# Side-chain swaps in a minibinder against a Saprospirales lipocalin-like domain-containing protein

Target sequence: MIMKYQLILLALIALSSCQKANDKNPMLYGKWQGTEWLIMDKPSDIDASQVHFEFKEEGAYSASFGSQNQSGIWRTDKDKLYTTETGKQEIMVKLLKVDAAVLEFEMNRGGQKEILKLAKQ

Starting binder: DDDYYYSVIDEDPLSVKEAKQFNKLKKQARKELGFLAGMPKEEQNKLMFKSYIQLRKAAKKAKKQGKKPFSQEEKQRIFNQFLQQNYRQYLQ

All structures and binding effects here are computed predictions, not measurements.

## Design 1: Y6L and N45S

Computed against the starting binder, the first parent, Y6L with N45S is negative for binding. Binder loop residue Y6 lies against target F53, I91, V93 and M107 and hydrogen-bonds to Q70, while binder N45, in helix 3, grazes target G111 and Q112. The variant cannot be placed reliably, and neither swap can be singled out.

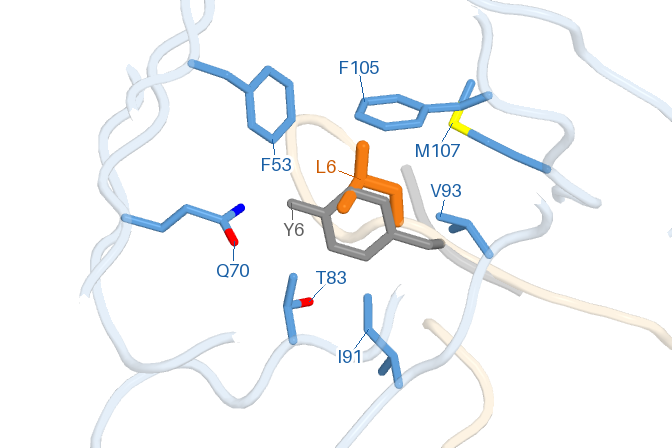
Y6L, with the old side chain gray, the new one orange, and target F53, Q70, T83, I91, V93, F105 and M107 blue. Throughout, dashed lines are the polar contacts of just the one model drawn; the description keeps to bonds found in a majority of the models.

## Design 2: Y5F

The Y5F variant is predicted to keep roughly the parent's affinity. Binder loop residue Y5 touches target N108, whereas phenylalanine finds no stable partner, and binder D3 and Y4 also shed contacts. These losses apparently cost little, but the swap is not kept.

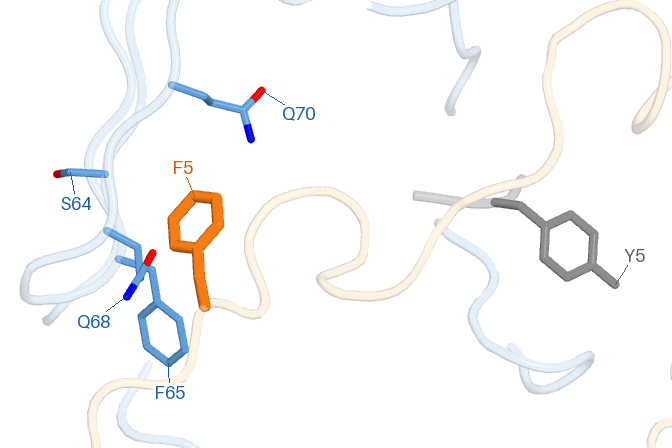
Y5F, with the old binder overlaid on the new pose, and target S64, F65, Q68 and Q70.

## Design 3: E42L

With E42L, the modelled binder binds more weakly than the parent. In helix 3, leucine preserves glutamate's contact with target M40, but the backbone hydrogen bond to target Q112 disappears. Binder I9 also leaves target W37 and R109, so the cost may be partly indirect.

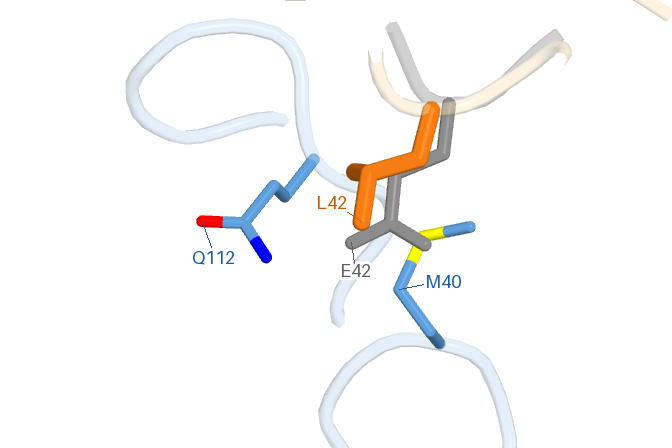
E42L beside target M40 and Q112.

## Design 4: E42F

All told, the E42F variant is expected to bind the target more weakly. No dependable binding arrangement emerges. With two hydrophobic replacements falling short, this position may suit a polar side chain despite the parent's contact with target M40.

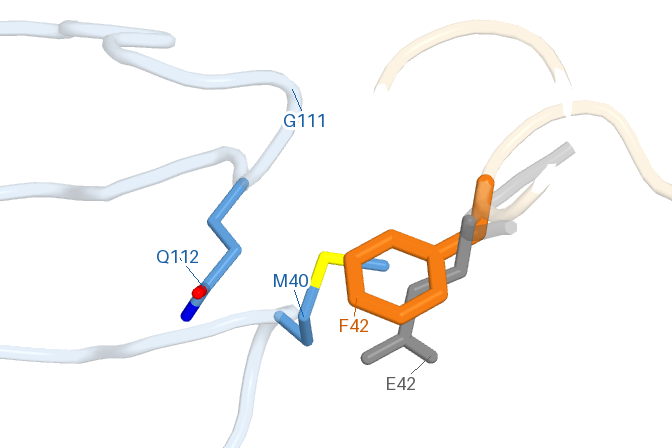
E42F with target M40, G111 and Q112.

## Design 5: Y6V

Computed against the parent, Y6V is positive for binding. Valine retains only target I91 among tyrosine's partners, but adds a main-chain hydrogen bond with target M92. Binder Y5 gains target K80 and M92 as binder Y4 trades M92 and K94 for N108. Beta-branched valine favors an extended backbone, which may help the loop pair with the target strand. This design becomes the parent.

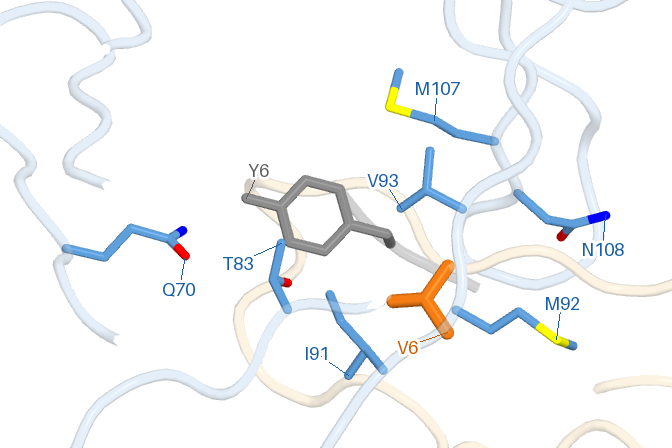
Y6V among target Q70, T83, I91, M92, V93, M107 and N108.

## Design 6: P13H

The P13H variant is predicted to lose much of the parent's affinity. Binder P13 rests on target I91, and the histidine variant has no trustworthy placement. Proline's rigid ring may hold this loop in shape.

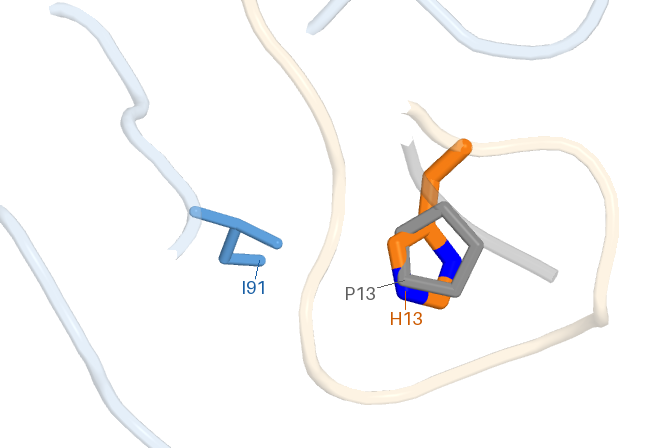
P13H beside target I91.

## Design 7: N45S

With N45S alone, the modelled binder binds far more weakly than the parent. Serine replaces asparagine's packing against target G111 with a hydrogen bond to its backbone. Meanwhile, binder Y5 leaves target K80 and binder S7 loses its main-chain bond to target N108, losses that plausibly outweigh the new bond.

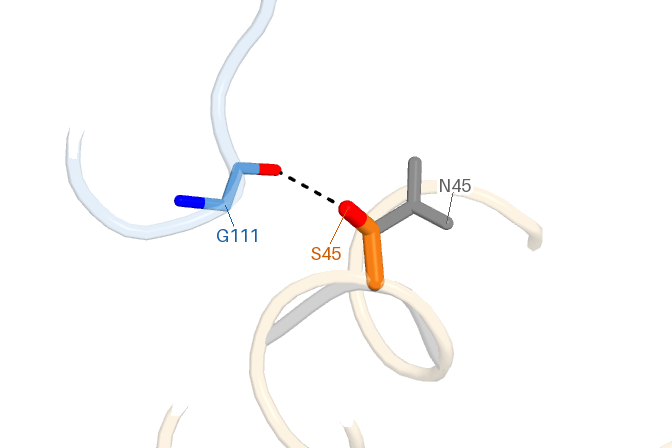
N45S and target G111, with the old binder overlaid on the new pose.

## Design 8: E11L

All told, the E11L variant is expected to bind far more weakly. Binder loop residue E11 has no persistent target partner, and the variant's placement is uncertain, so contacts do not explain the drop.

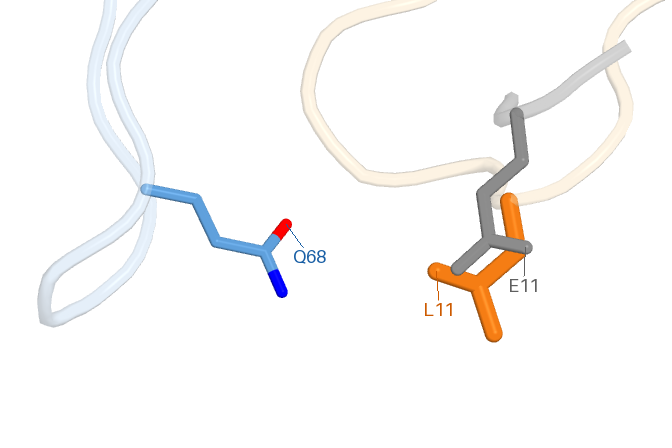
E11L with target Q68.

## Design 9: Y4F

Computed against the parent, Y4F is negative for binding. Without its hydroxyl, this loop residue moves from target N108 to K80 and M92, and binder I9 loses target W37. The hydroxyl may help position the loop.

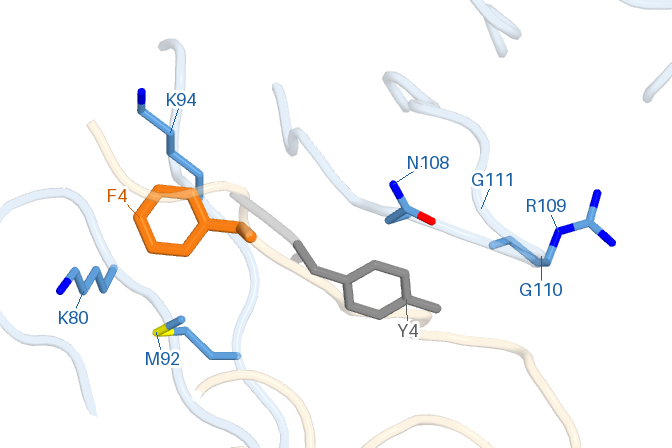
Y4F with target K80, M92, K94, N108, R109, G110 and G111.

## Design 10: Y4S

The Y4S variant is predicted to lose a great deal of affinity. Binder Y4 leans on target N108, while the serine variant yields no convincing complex. Alongside Y4F, this suggests that the ring matters even more than the hydroxyl.

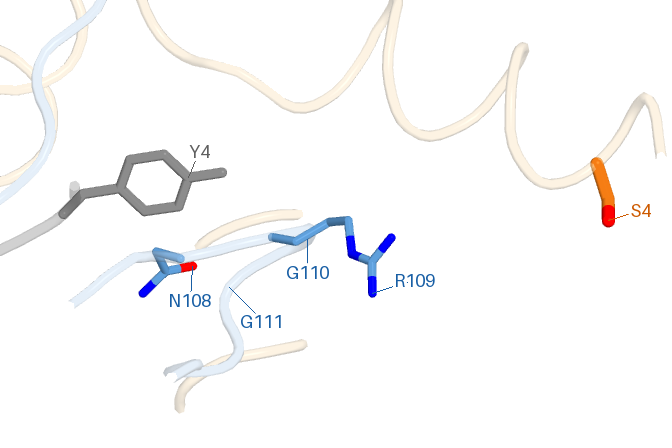
Y4S overlaid on the parent's pose, with target N108, R109, G110 and G111.

## Design 11: V16N

With V16N, the modelled binder binds more weakly than the parent. In helix 1, valine touches target Y82, E90, I91 and M92 and pairs with E90's backbone. Asparagine adds a hydrogen bond to E90 but gives up I91 and M92, suggesting that nonpolar coverage is worth more here.

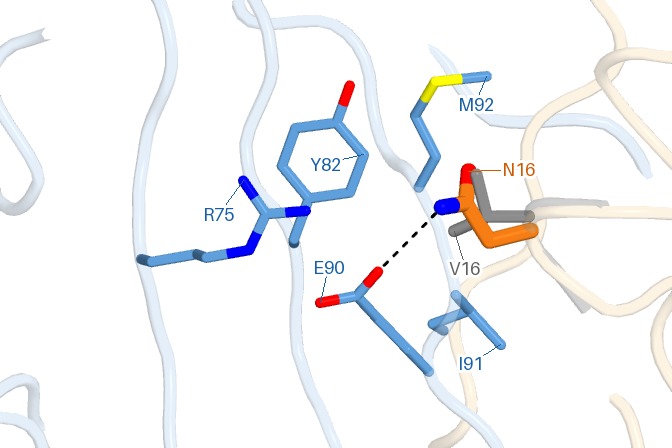
V16N among target R75, Y82, E90, I91 and M92.

## Design 12: D1T

All told, the D1T variant is expected to bind more weakly. The binder's N-terminal aspartate forms a salt bridge with target K94, whereas neutral threonine makes no lasting contact. Binder Y5 also leaves target K80. The missing charge pair is a likely cause.

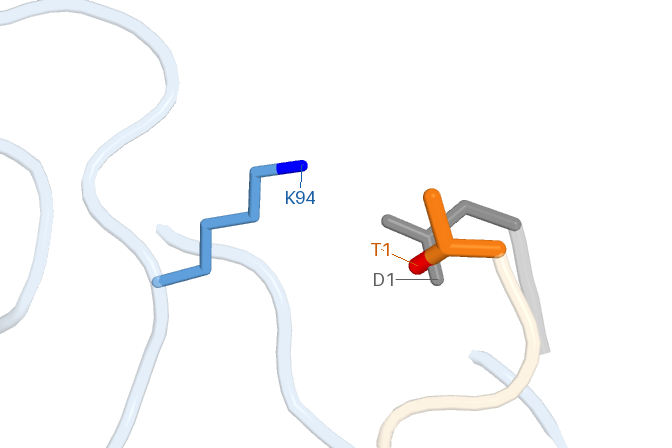
D1T beside target K94.

## Design 13: S7L and D10E

Computed against the parent, S7L with D10E is strongly negative for binding. Both original loop residues touch target R109, and binder S7 also meets target M107 and pairs with N108's backbone. The variant has no reliable placement. Larger side chains may crowd this stretch, but their effects cannot be separated.

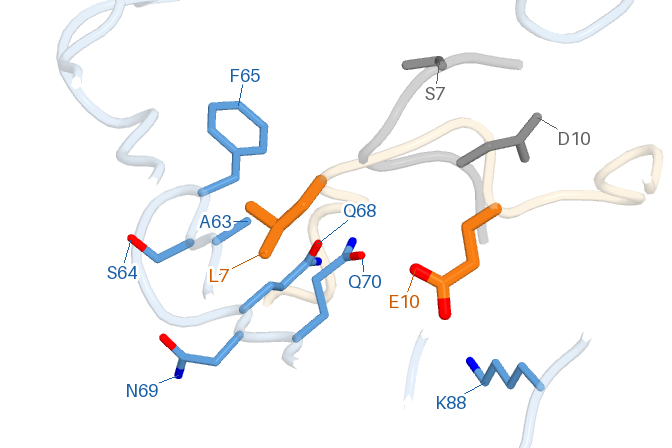
S7L and D10E overlaid on the parent's pose, with target A63, S64, F65, Q68, N69, Q70 and K88.

## Design 14: V8F

The V8F variant is predicted to gain a great deal of affinity. In the binder loop, valine reaches target F53 and M107. Phenylalanine keeps both, along with the backbone hydrogen bond to target Q70, and adds target F65, T83, I91, V93 and F105. The ring appears to fill a largely hydrophobic pocket among the strands, part of which binder Y6 originally occupied. This design becomes the parent.

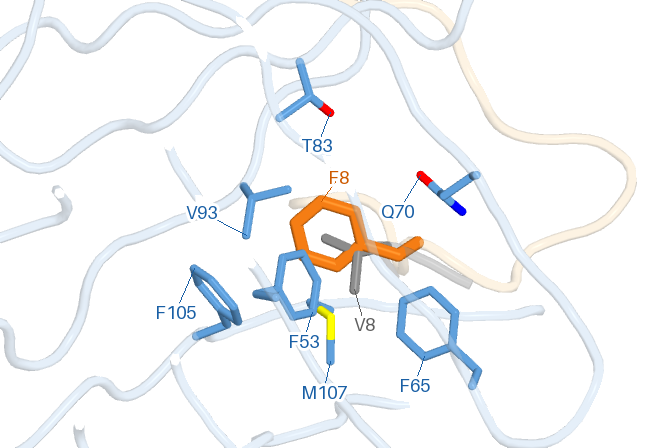
V8F among target F53, F65, Q70, T83, V93, F105 and M107.

## Design 15: K46R

With K46R, the modelled binder binds about as strongly as the parent. Either positive side chain in helix 3 only brushes target Q112, consistent with a peripheral role. Lysine stays.

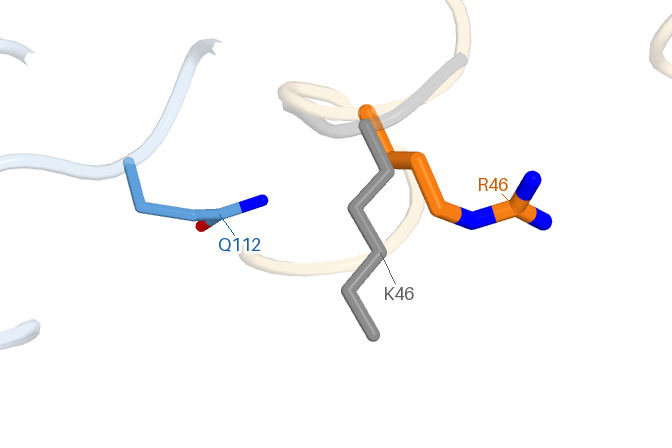
K46R beside target Q112.

## Design 16: Y5R

All told, the Y5R variant is expected to bind far more weakly. Binder Y5 now touches target K80, M92, V93, K94 and E106, and its backbone hydrogen-bonds to N108. The arginine variant cannot be positioned with confidence, perhaps because the target lysines repel it.

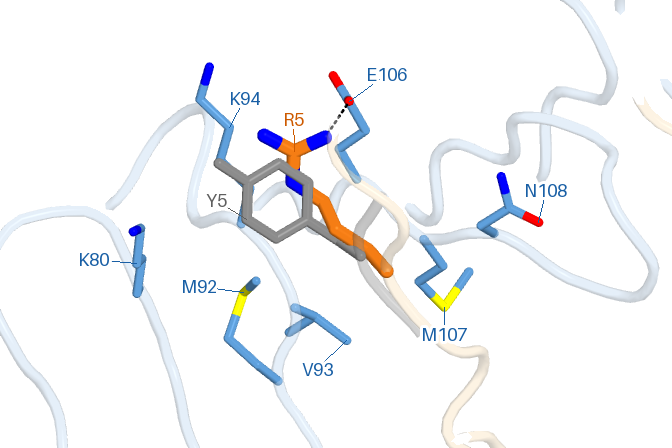
Y5R with target K80, M92, V93, K94, E106, M107 and N108.

## Design 17: Y5P and L14I

Computed against the parent, Y5P with L14I is positive for binding. Proline keeps target M92, V93, K94 and the bonds to N108, but releases K80 and E106. Binder D3 gains target M92 and a salt bridge with K80, while binder D1 loses its bridge to target K94. Further along the binder loop, L14 skims target I91, whereas I14 has no regular partner. Proline may stiffen the bound loop, though neither swap is tested alone. Both carry forward.

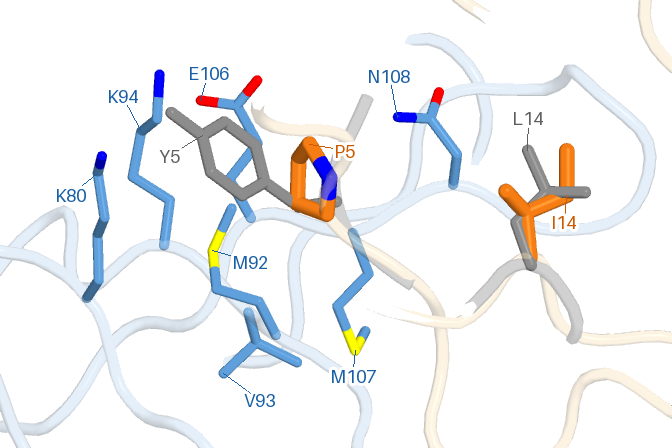
The Y5P and L14I design with target K80, M92, V93, K94, E106, M107 and N108.

## Design 18: D10W

The D10W variant is predicted to lose much of the parent's affinity. Aspartate touches target R109 and hydrogen-bonds to G110's backbone, while tryptophan instead meets target F65 and hydrogen-bonds to Q68. Binder P5 loses target V93 and its main-chain pairing with N108, suggesting that the bulky ring displaces the loop.

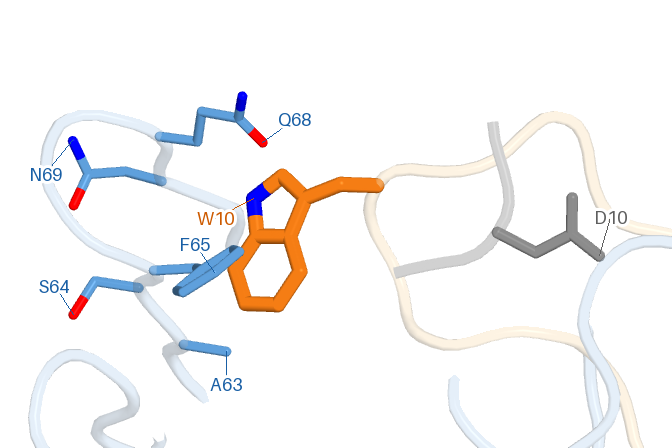
D10W, with the old binder overlaid on the new pose, and target A63, S64, F65, Q68 and N69.

## What this target wants

The best design carries Y5P, Y6V, V8F and L14I. It is predicted to bind far better than the starting binder, with a confidently modelled interface.

Final binder: DDDYPVSFIDEDPISVKEAKQFNKLKKQARKELGFLAGMPKEEQNKLMFKSYIQLRKAAKKAKKQGKKPFSQEEKQRIFNQFLQQNYRQYLQ

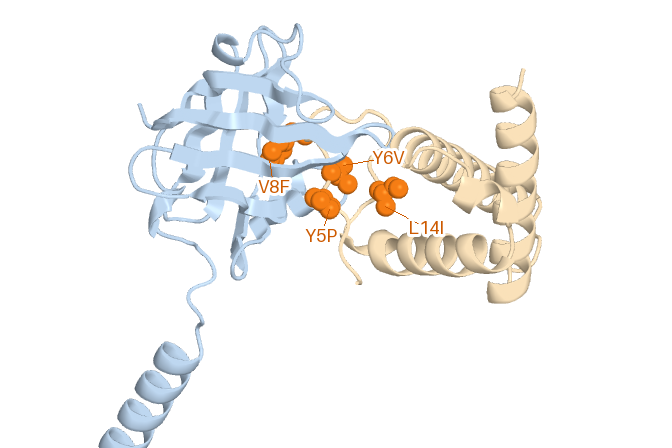
The final complex, with the target pale blue, the binder pale orange and the changed side chains as orange spheres.

The predictions favor an N-terminal binder loop whose backbone pairs with target M92 and N108, and an aromatic anchor at binder position 8 that fills the pocket around target F53, F65 and F105. Along that loop they favor tyrosine at 4, proline at 5 (tested only with I14), valine at 6, serine at 7 (changed only alongside position 10) and aspartate at 10. An acidic residue near the binder's N terminus suits target K80 or K94.

Elsewhere on the binder, the models prefer rigid P13, nonpolar V16, and polar E11, E42 and N45, while position 46 accepts lysine or arginine. They disfavor arginine at 5, bulk at 10, loss of the ring at 4, and hydrophobic replacements at 11 or 42. They also caution against gaining a hydrogen bond at the expense of nonpolar packing or backbone pairing.